# Varying a minibinder against a DUF2262 domain-containing protein

Target, a DUF2262 domain-containing protein from Ruminococcus: MGDIVLKRQDSDEWAFVFETKLWGRSLKIEILTEDIDVTDSTAAEILPEVERAVGFVNSRKAEIIAALIDDDALDMADDWASSAEEDPDEEDCYIMEDGRKVRTPISEEVFTSMLGIAEASLEFCEDTDKISNIQLYLTCDPDIFAGHAIDVQIDGDGNIEVCGLCG

Starting binder: SLSPEEEARIKEAVAEYFREILPELREKLAELEKNASPESVKRFKKIFGEMQKLYGKISNPRTSFNFAMFPAEAFQRNAAKARRIN

The predicted pose of the binder on its target:
Amino acid sequence: MGDIVLKRQDSDEWAFVFETKLWGRSLKIEILTEDIDVTDSTAAEILPEVERAVGFVNSRKAEIIAALIDDDALDMADDWASSAEEDPDEEDCYIMEDGRKVRTPISEEVFTSMLGIAEASLEFCEDTDKISNIQLYLTCDPDIFAGHAIDVQIDGDGNIEVCGLCG
Amino acid sequence: SLSPEEEARIKEAVAEYFREILPELREKLAELEKNASPESVKRFKKIFGEMQKLYGKISNPRTSFNFAMFPAEAFQRNAAKARRIN
Repeated sequence: MGDIVLKRQDSDEWAFVFETKLWGRSLKIEILTEDIDVTDSTAAEILPEVERAVGFVNSRKAEIIAALIDDDALDMADDWASSAEEDPDEEDCYIMEDGRKVRTPISEEVFTSMLGIAEASLEFCEDTDKISNIQLYLTCDPDIFAGHAIDVQIDGDGNIEVCGLCG
Repeated sequence: SLSPEEEARIKEAVAEYFREILPELREKLAELEKNASPESVKRFKKIFGEMQKLYGKISNPRTSFNFAMFPAEAFQRNAAKARRIN
């Protein structure tokens, strides 16, 4: 995690990109800069807050999952899984698009094991000292939400908002 | 973005649509009870129960708009399964 290198992009909005691991998976993460005059020093100016944001996401997976569960994610997962085709041989067992089987009710432990970050981006607005948003799109493997992702936003103060499914 | 009034109207429209589907499936259950295997009836009843649960979530005014739309898609997938029985 300590080797974040920001690469300048040819875009006024998405000024930087970097690669890091989030929840054990390598992701290419873009940084949106709004109302910031991007100069040769801007990467160095934002890097501490970029490192903090990545550290927050990696160190607080349990808090993010708790926010999902407080917003009824387990019940939503059950609703989606049970709408798939039933296994002919086992009650409360459903066949996902890739052929893997999911049993309901889906426990927190099982949900956590399925969950990963499919896409992430960071946003700075006006101020290089404080991130304005961490955008996460979460998906399950197997894909119980049938191509949809869970939209999660985290502000600069660490407040986690679950915005529902998208896609 | 949608206003709270626009979100509530869309949510109600979805709930109204699903409210119209449930009587159709109740009639189908009555037919299956007369003509289909016990296994088919049991499967149908379980799917129908899940649809009634999803309808309850869609019709609840406290359910957020974002989550109201996803029960709607799961409801439609269940309706397709129920219609294919027997």

All structures and binding outcomes here are computed predictions, not measurements.

## Trial 1

With N66M and R77V, the binder is predicted to hold the target far less firmly. In the parent, our best design so far, N66 hydrogen-bonds to the target's C163 backbone, while R77 lies against target W80 and hydrogen-bonds to S83. Neither hydrophobic replacement can donate such a bond, and the variant has no reliable placement.

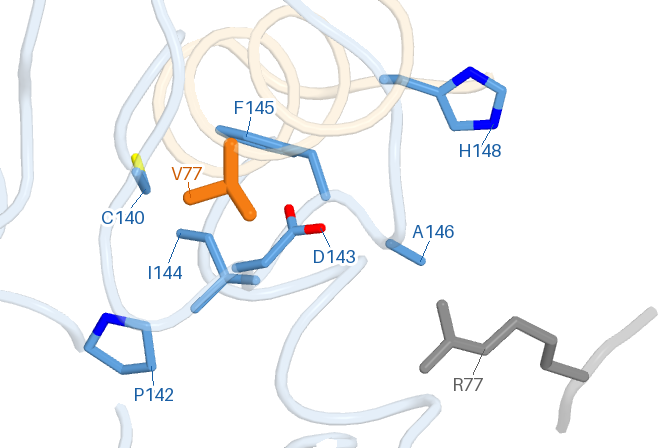
R77V overlaid on the parent's pose, with the old side chain gray, the new orange, and target residues including I144, F145 and H148 blue. Throughout, dashed lines are the polar contacts of just the one model drawn; the discussion ignores those that don't recur across predictions.

## Trial 2

Consider P71L. Relative to the parent, predicted affinity rises. The proline, in binder helix 3, makes no lasting target contact, whereas leucine rests against target M76 and D79. Added packing and a more regular helix probably both help, and the mutation is kept.

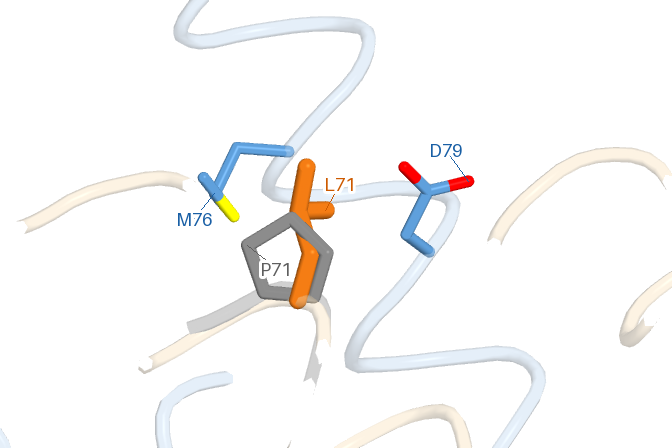
P71L beside target M76 and D79.

## Trial 3

Against the target, the E73W and K81W variant is predicted to perform far worse than the parent. Binder E73 originally meets target W80 and H148, while K81 hydrogen-bonds to the target backbone at S82 and A84 and pairs with E86. No convincing complex emerges, perhaps because tryptophan cannot reproduce the lysine's charged network.

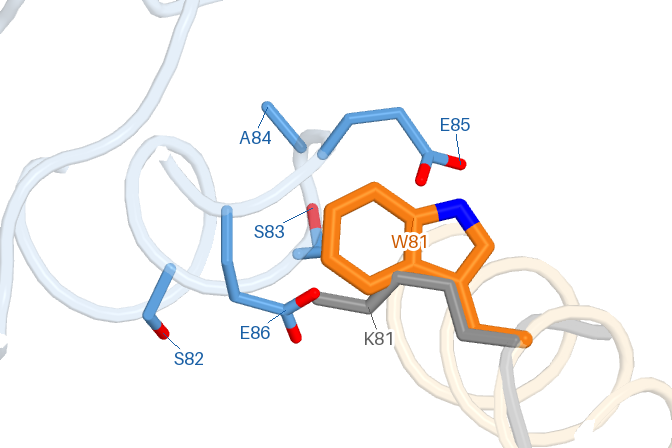
K81W overlaid on the parent's pose, near target S82 through E86.

## Trial 4

Once F67R and L71H are made, the modelled interaction is strengthened. Binder R67 keeps the phenylalanine's contact with target M76 and adds a salt bridge and backbone hydrogen bond to target D71. Binder H71 retains target M76 but gives up D79. Arginine's fit to this acidic patch is a plausible cause, though it is not isolated. Both mutations carry forward.

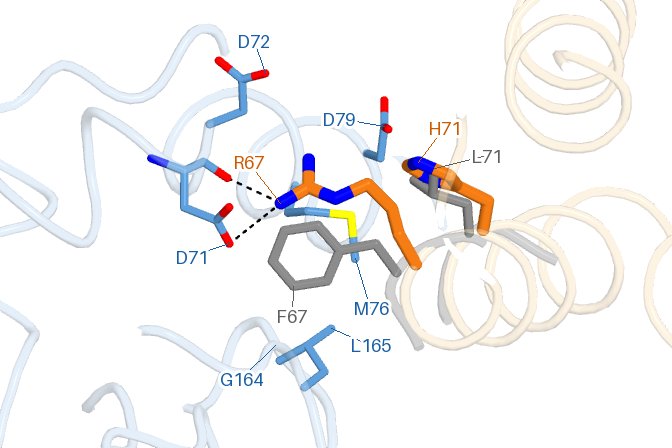
F67R and L71H with target D71, D72, M76 and D79.

## Trial 5

R77Y and R84N in the binder: predicted to bind far more poorly than the parent. The arginines being replaced engage target W80 and S83, and target E85, respectively. The variant cannot be placed with confidence; I suspect that shedding positive charge is costly against so acidic a surface.

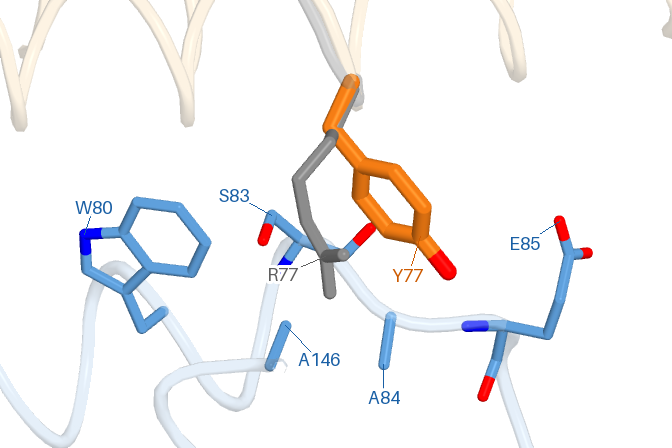
R77Y overlaid on the parent's pose, near target W80 and S83.

## Trial 6

With K46Y and K57H, the binder is expected to hold on far less firmly. In the parent's helix 2, K46 pairs with target D92, and K57 with target D75 and D79. Largely neutral rings are probably poor substitutes in these salt bridges, and the variant's binding geometry is uncertain.

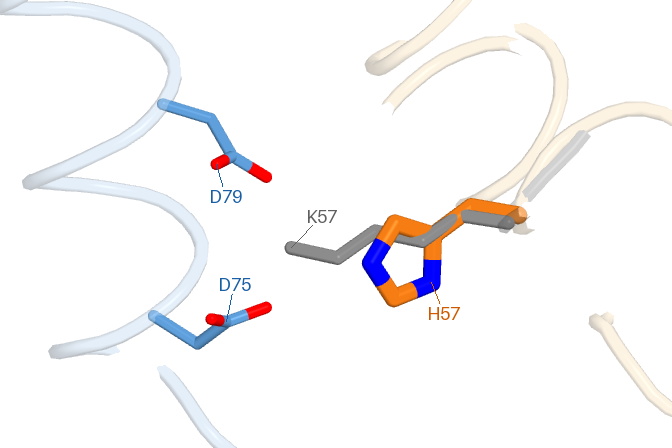
K57H overlaid on the parent's pose, near target D75 and D79.

## Trial 7

Consider E50N with R77Q. Predicted affinity falls below the parent's. Binder position 50 only grazes target S82 either way. Binder Q77 still touches target S83 but loses the arginine's hydrogen bond to it and its packing against W80. That seems the likelier cost, even though binder N78 picks up a hydrogen bond to target S83.

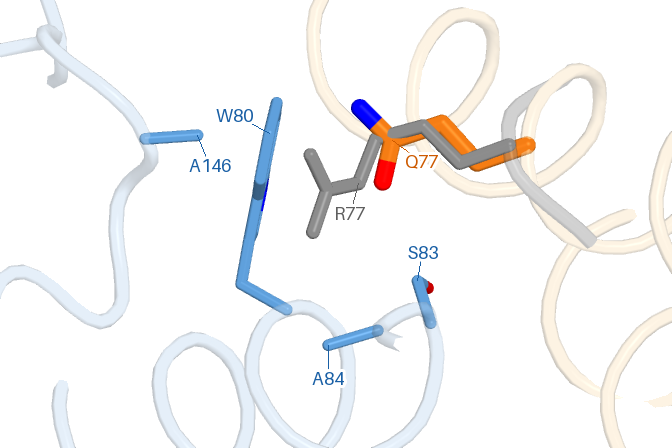
R77Q with target W80, S83, A84 and A146.

## Trial 8

The L54F and R67M variant performs far worse than the parent in the prediction. Binder F54 lies against target D79, as leucine does. Binder M67 keeps target M76 but forfeits the salt bridge and hydrogen bond to target D71, and neighbouring binder residues N66 and H71 lose contacts too. The missing polar links may explain this, although the bulkier F54 could contribute.

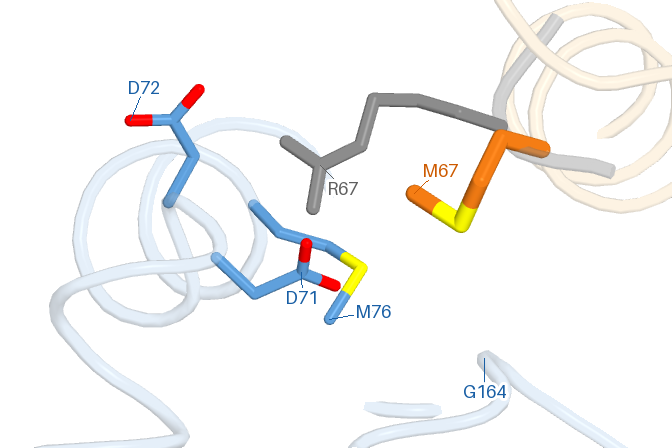
R67M with target D71, D72 and M76.

## Trial 9

Once A36G and H71L are made, the computed interaction is strengthened. Binder position 36 sits in a loop, without persistent target contact before or after. The restored leucine trades histidine's contact with target M76 for D79, while binder F70 and R77 gain packing against target A146 and A84. Some polar contacts lapse, so snugger seating of helix 3 may outweigh them, though a loop effect remains possible. This variant becomes the parent.

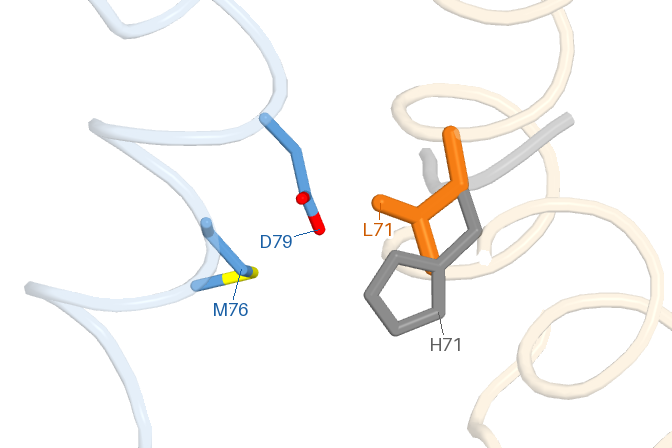
H71L beside target M76 and D79.

## Trial 10

L54R and L71H in the binder: predicted to bind more poorly than the parent. Both leucines originally rest on target D79. Binder R54 adds salt bridges to target D75 and D79, and binder H71 hydrogen-bonds to D79. However, binder K57 switches from target D79 to D75, and F70 leaves target W80 and F145. The newcomers may compete for one carboxylate at the expense of aromatic packing.

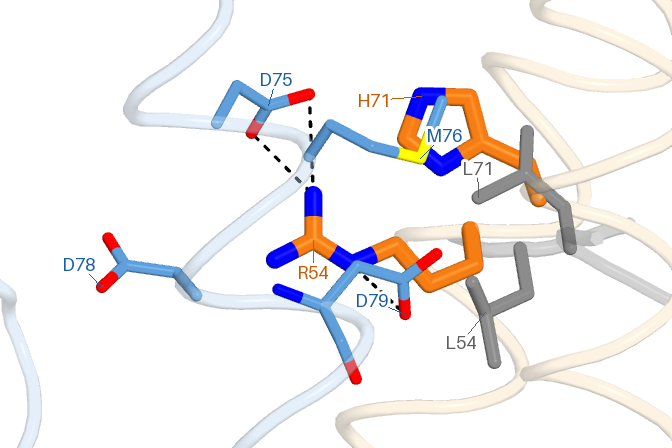
L54R and L71H with target D75, M76 and D79.

## Trial 11

With K57Y and E73Y, the binder's predicted hold is far weaker. In the parent, K57 pairs with target D79 and E73 leans on target W80. No dependable pose remains to inspect, but the result echoes the earlier replacement of K57 by a ring, suggesting its charge matters.

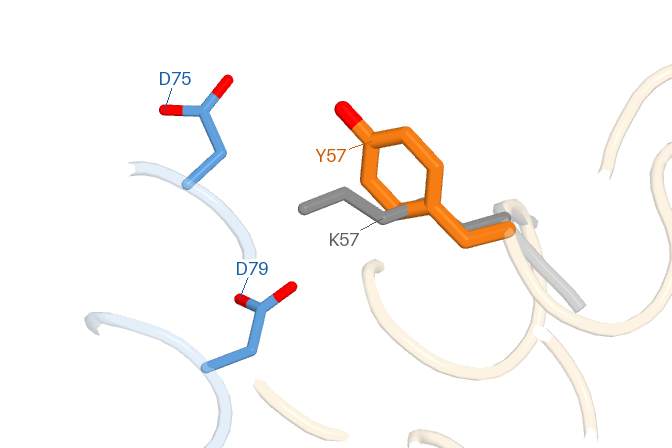
K57Y overlaid on the parent's pose, near target D75 and D79.

## Trial 12

Consider F70L. Predicted affinity is about the same as the parent's. Leucine reaches the same hydrophobic target residues as phenylalanine: M76, W80, F145, A146 and L165. This pocket apparently does not require an aromatic ring. With nothing gained, F70 stays.

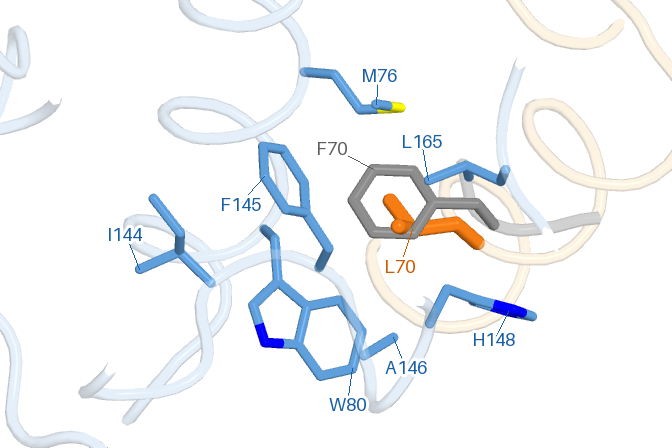
F70L among target M76, W80, F145, A146 and L165.

## Trial 13

Against the target, the R84H variant is predicted to perform on par with the parent. Histidine loses the salt bridge to target E85, while binder R77 gains a hydrogen bond to the target's W80 backbone. Either the bridge contributes little or the new bond compensates. The parent keeps R84.

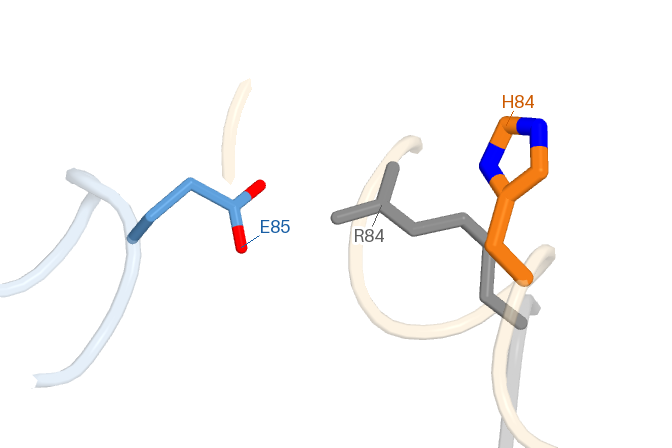
R84H beside target E85.

## Trial 14

Once R77S and K81Y are made, the modelled interaction is severely undermined. The parent's R77 and K81 together grip the target's W80 to E86 stretch, where a helix runs into a loop. Serine is probably too short and tyrosine lacks the charge; the variant finds no well-defined binding mode.

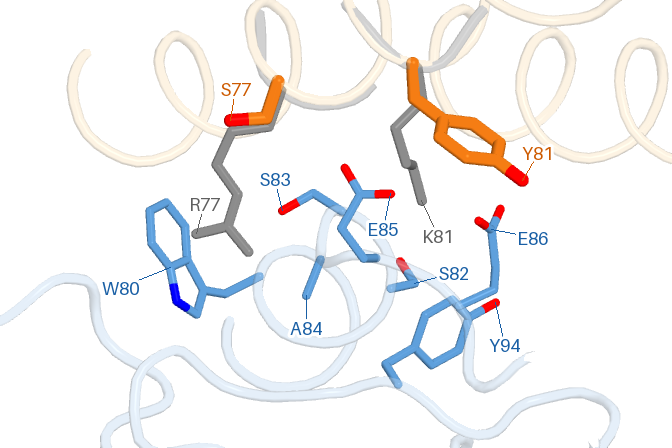
R77S and K81Y overlaid on the parent's pose, near target W80, S83 and E86.

## Trial 15

K42E and N66D in the binder: expected to be on par with the parent. Binder K42 only brushes target E91, and glutamate makes no consistent contact. Binder D66 loses asparagine's hydrogen bond to the target's L165 backbone. Both contacts look dispensable, but neither mutation is kept.

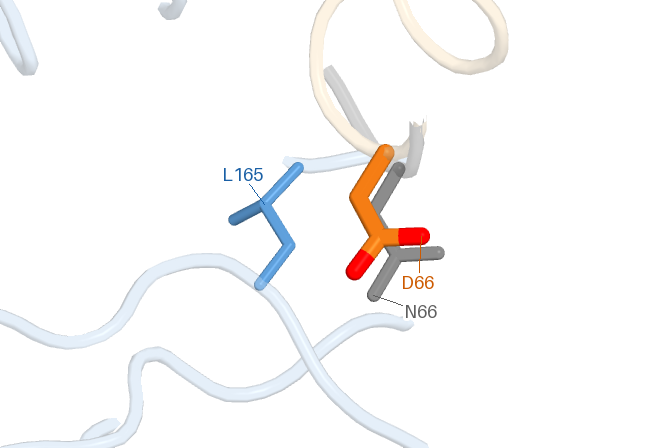
N66D beside target L165.

## Trial 16

With R43G and E73L, the binder is predicted to hold the target about as firmly. Glycine drops the salt bridge to target E86, but binder K46 takes up that partner, perhaps compensating. Binder L73 rests on target W80 as glutamate does, so charge there seems unnecessary. The parent is unchanged.

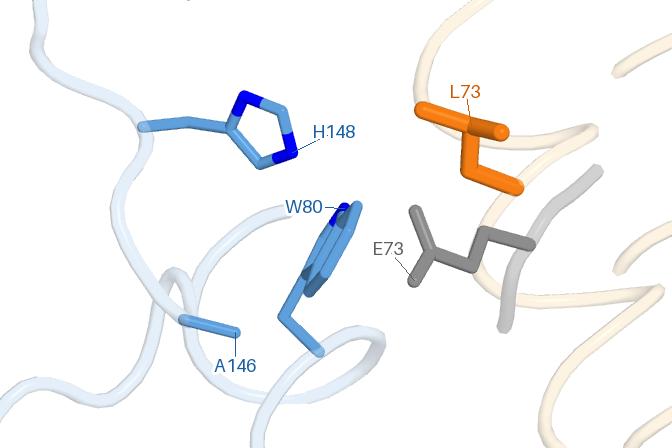
E73L with target W80, A146 and H148.

## Trial 17

Consider N66Q with K81R. Predicted affinity drops far below the parent's. Binder Q66 adds a hydrogen bond to the target's C163 backbone. Binder R81 keeps lysine's hydrogen bonds and salt bridge but no longer packs against target E85 and E86. Meanwhile binder F70 exchanges target M76, W80 and F145 for H148 and C166. The longer side chains may shift helix 3, though neither can be blamed alone.

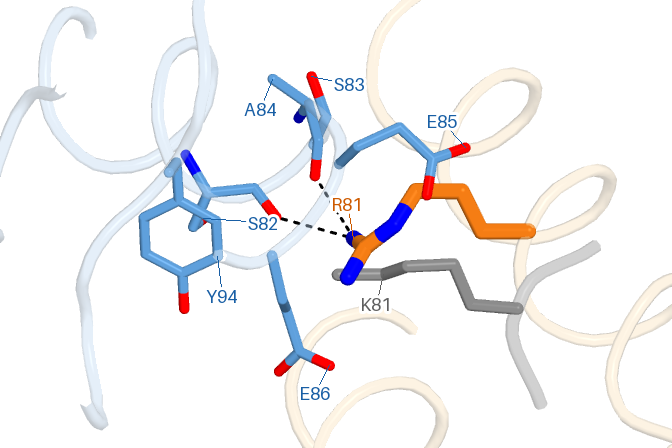
K81R with target S82 through E86 and Y94.

## What the target wants

The best design comes from trial 9. It differs from the start by A36G, F67R and P71L, and is predicted to bind far better, with a confidently modelled interface.

Final binder: SLSPEEEARIKEAVAEYFREILPELREKLAELEKNGSPESVKRFKKIFGEMQKLYGKISNPRTSFNRAMFLAEAFQRNAAKARRIN

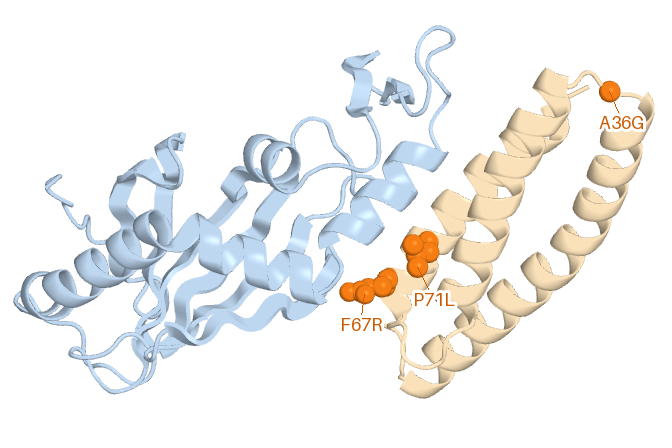
The final complex, target pale blue and binder pale orange, with side chains that differ from the start as orange spheres.

The predictions favor a binder that surrounds a hydrophobic contact with positive charge. On binder helix 3, they favor phenylalanine or leucine at 70 for the target pocket around W80 and F145, leucine over proline at 71, and arginine at 67 facing target D71 and D72. They also favor keeping binder R77 against target W80 and S83, K81 at the end of that target helix, and L54 and K57 beside target D79, although this evidence comes from paired mutations.

Binder positions 42, 43 and 84 look more forgiving, as do aspartate at 66 and leucine at 73. The changes to avoid are those that remove the charge at binder 57, 67, 77 or 81, and those that add polar contacts while drawing F70 away from its hydrophobic partners.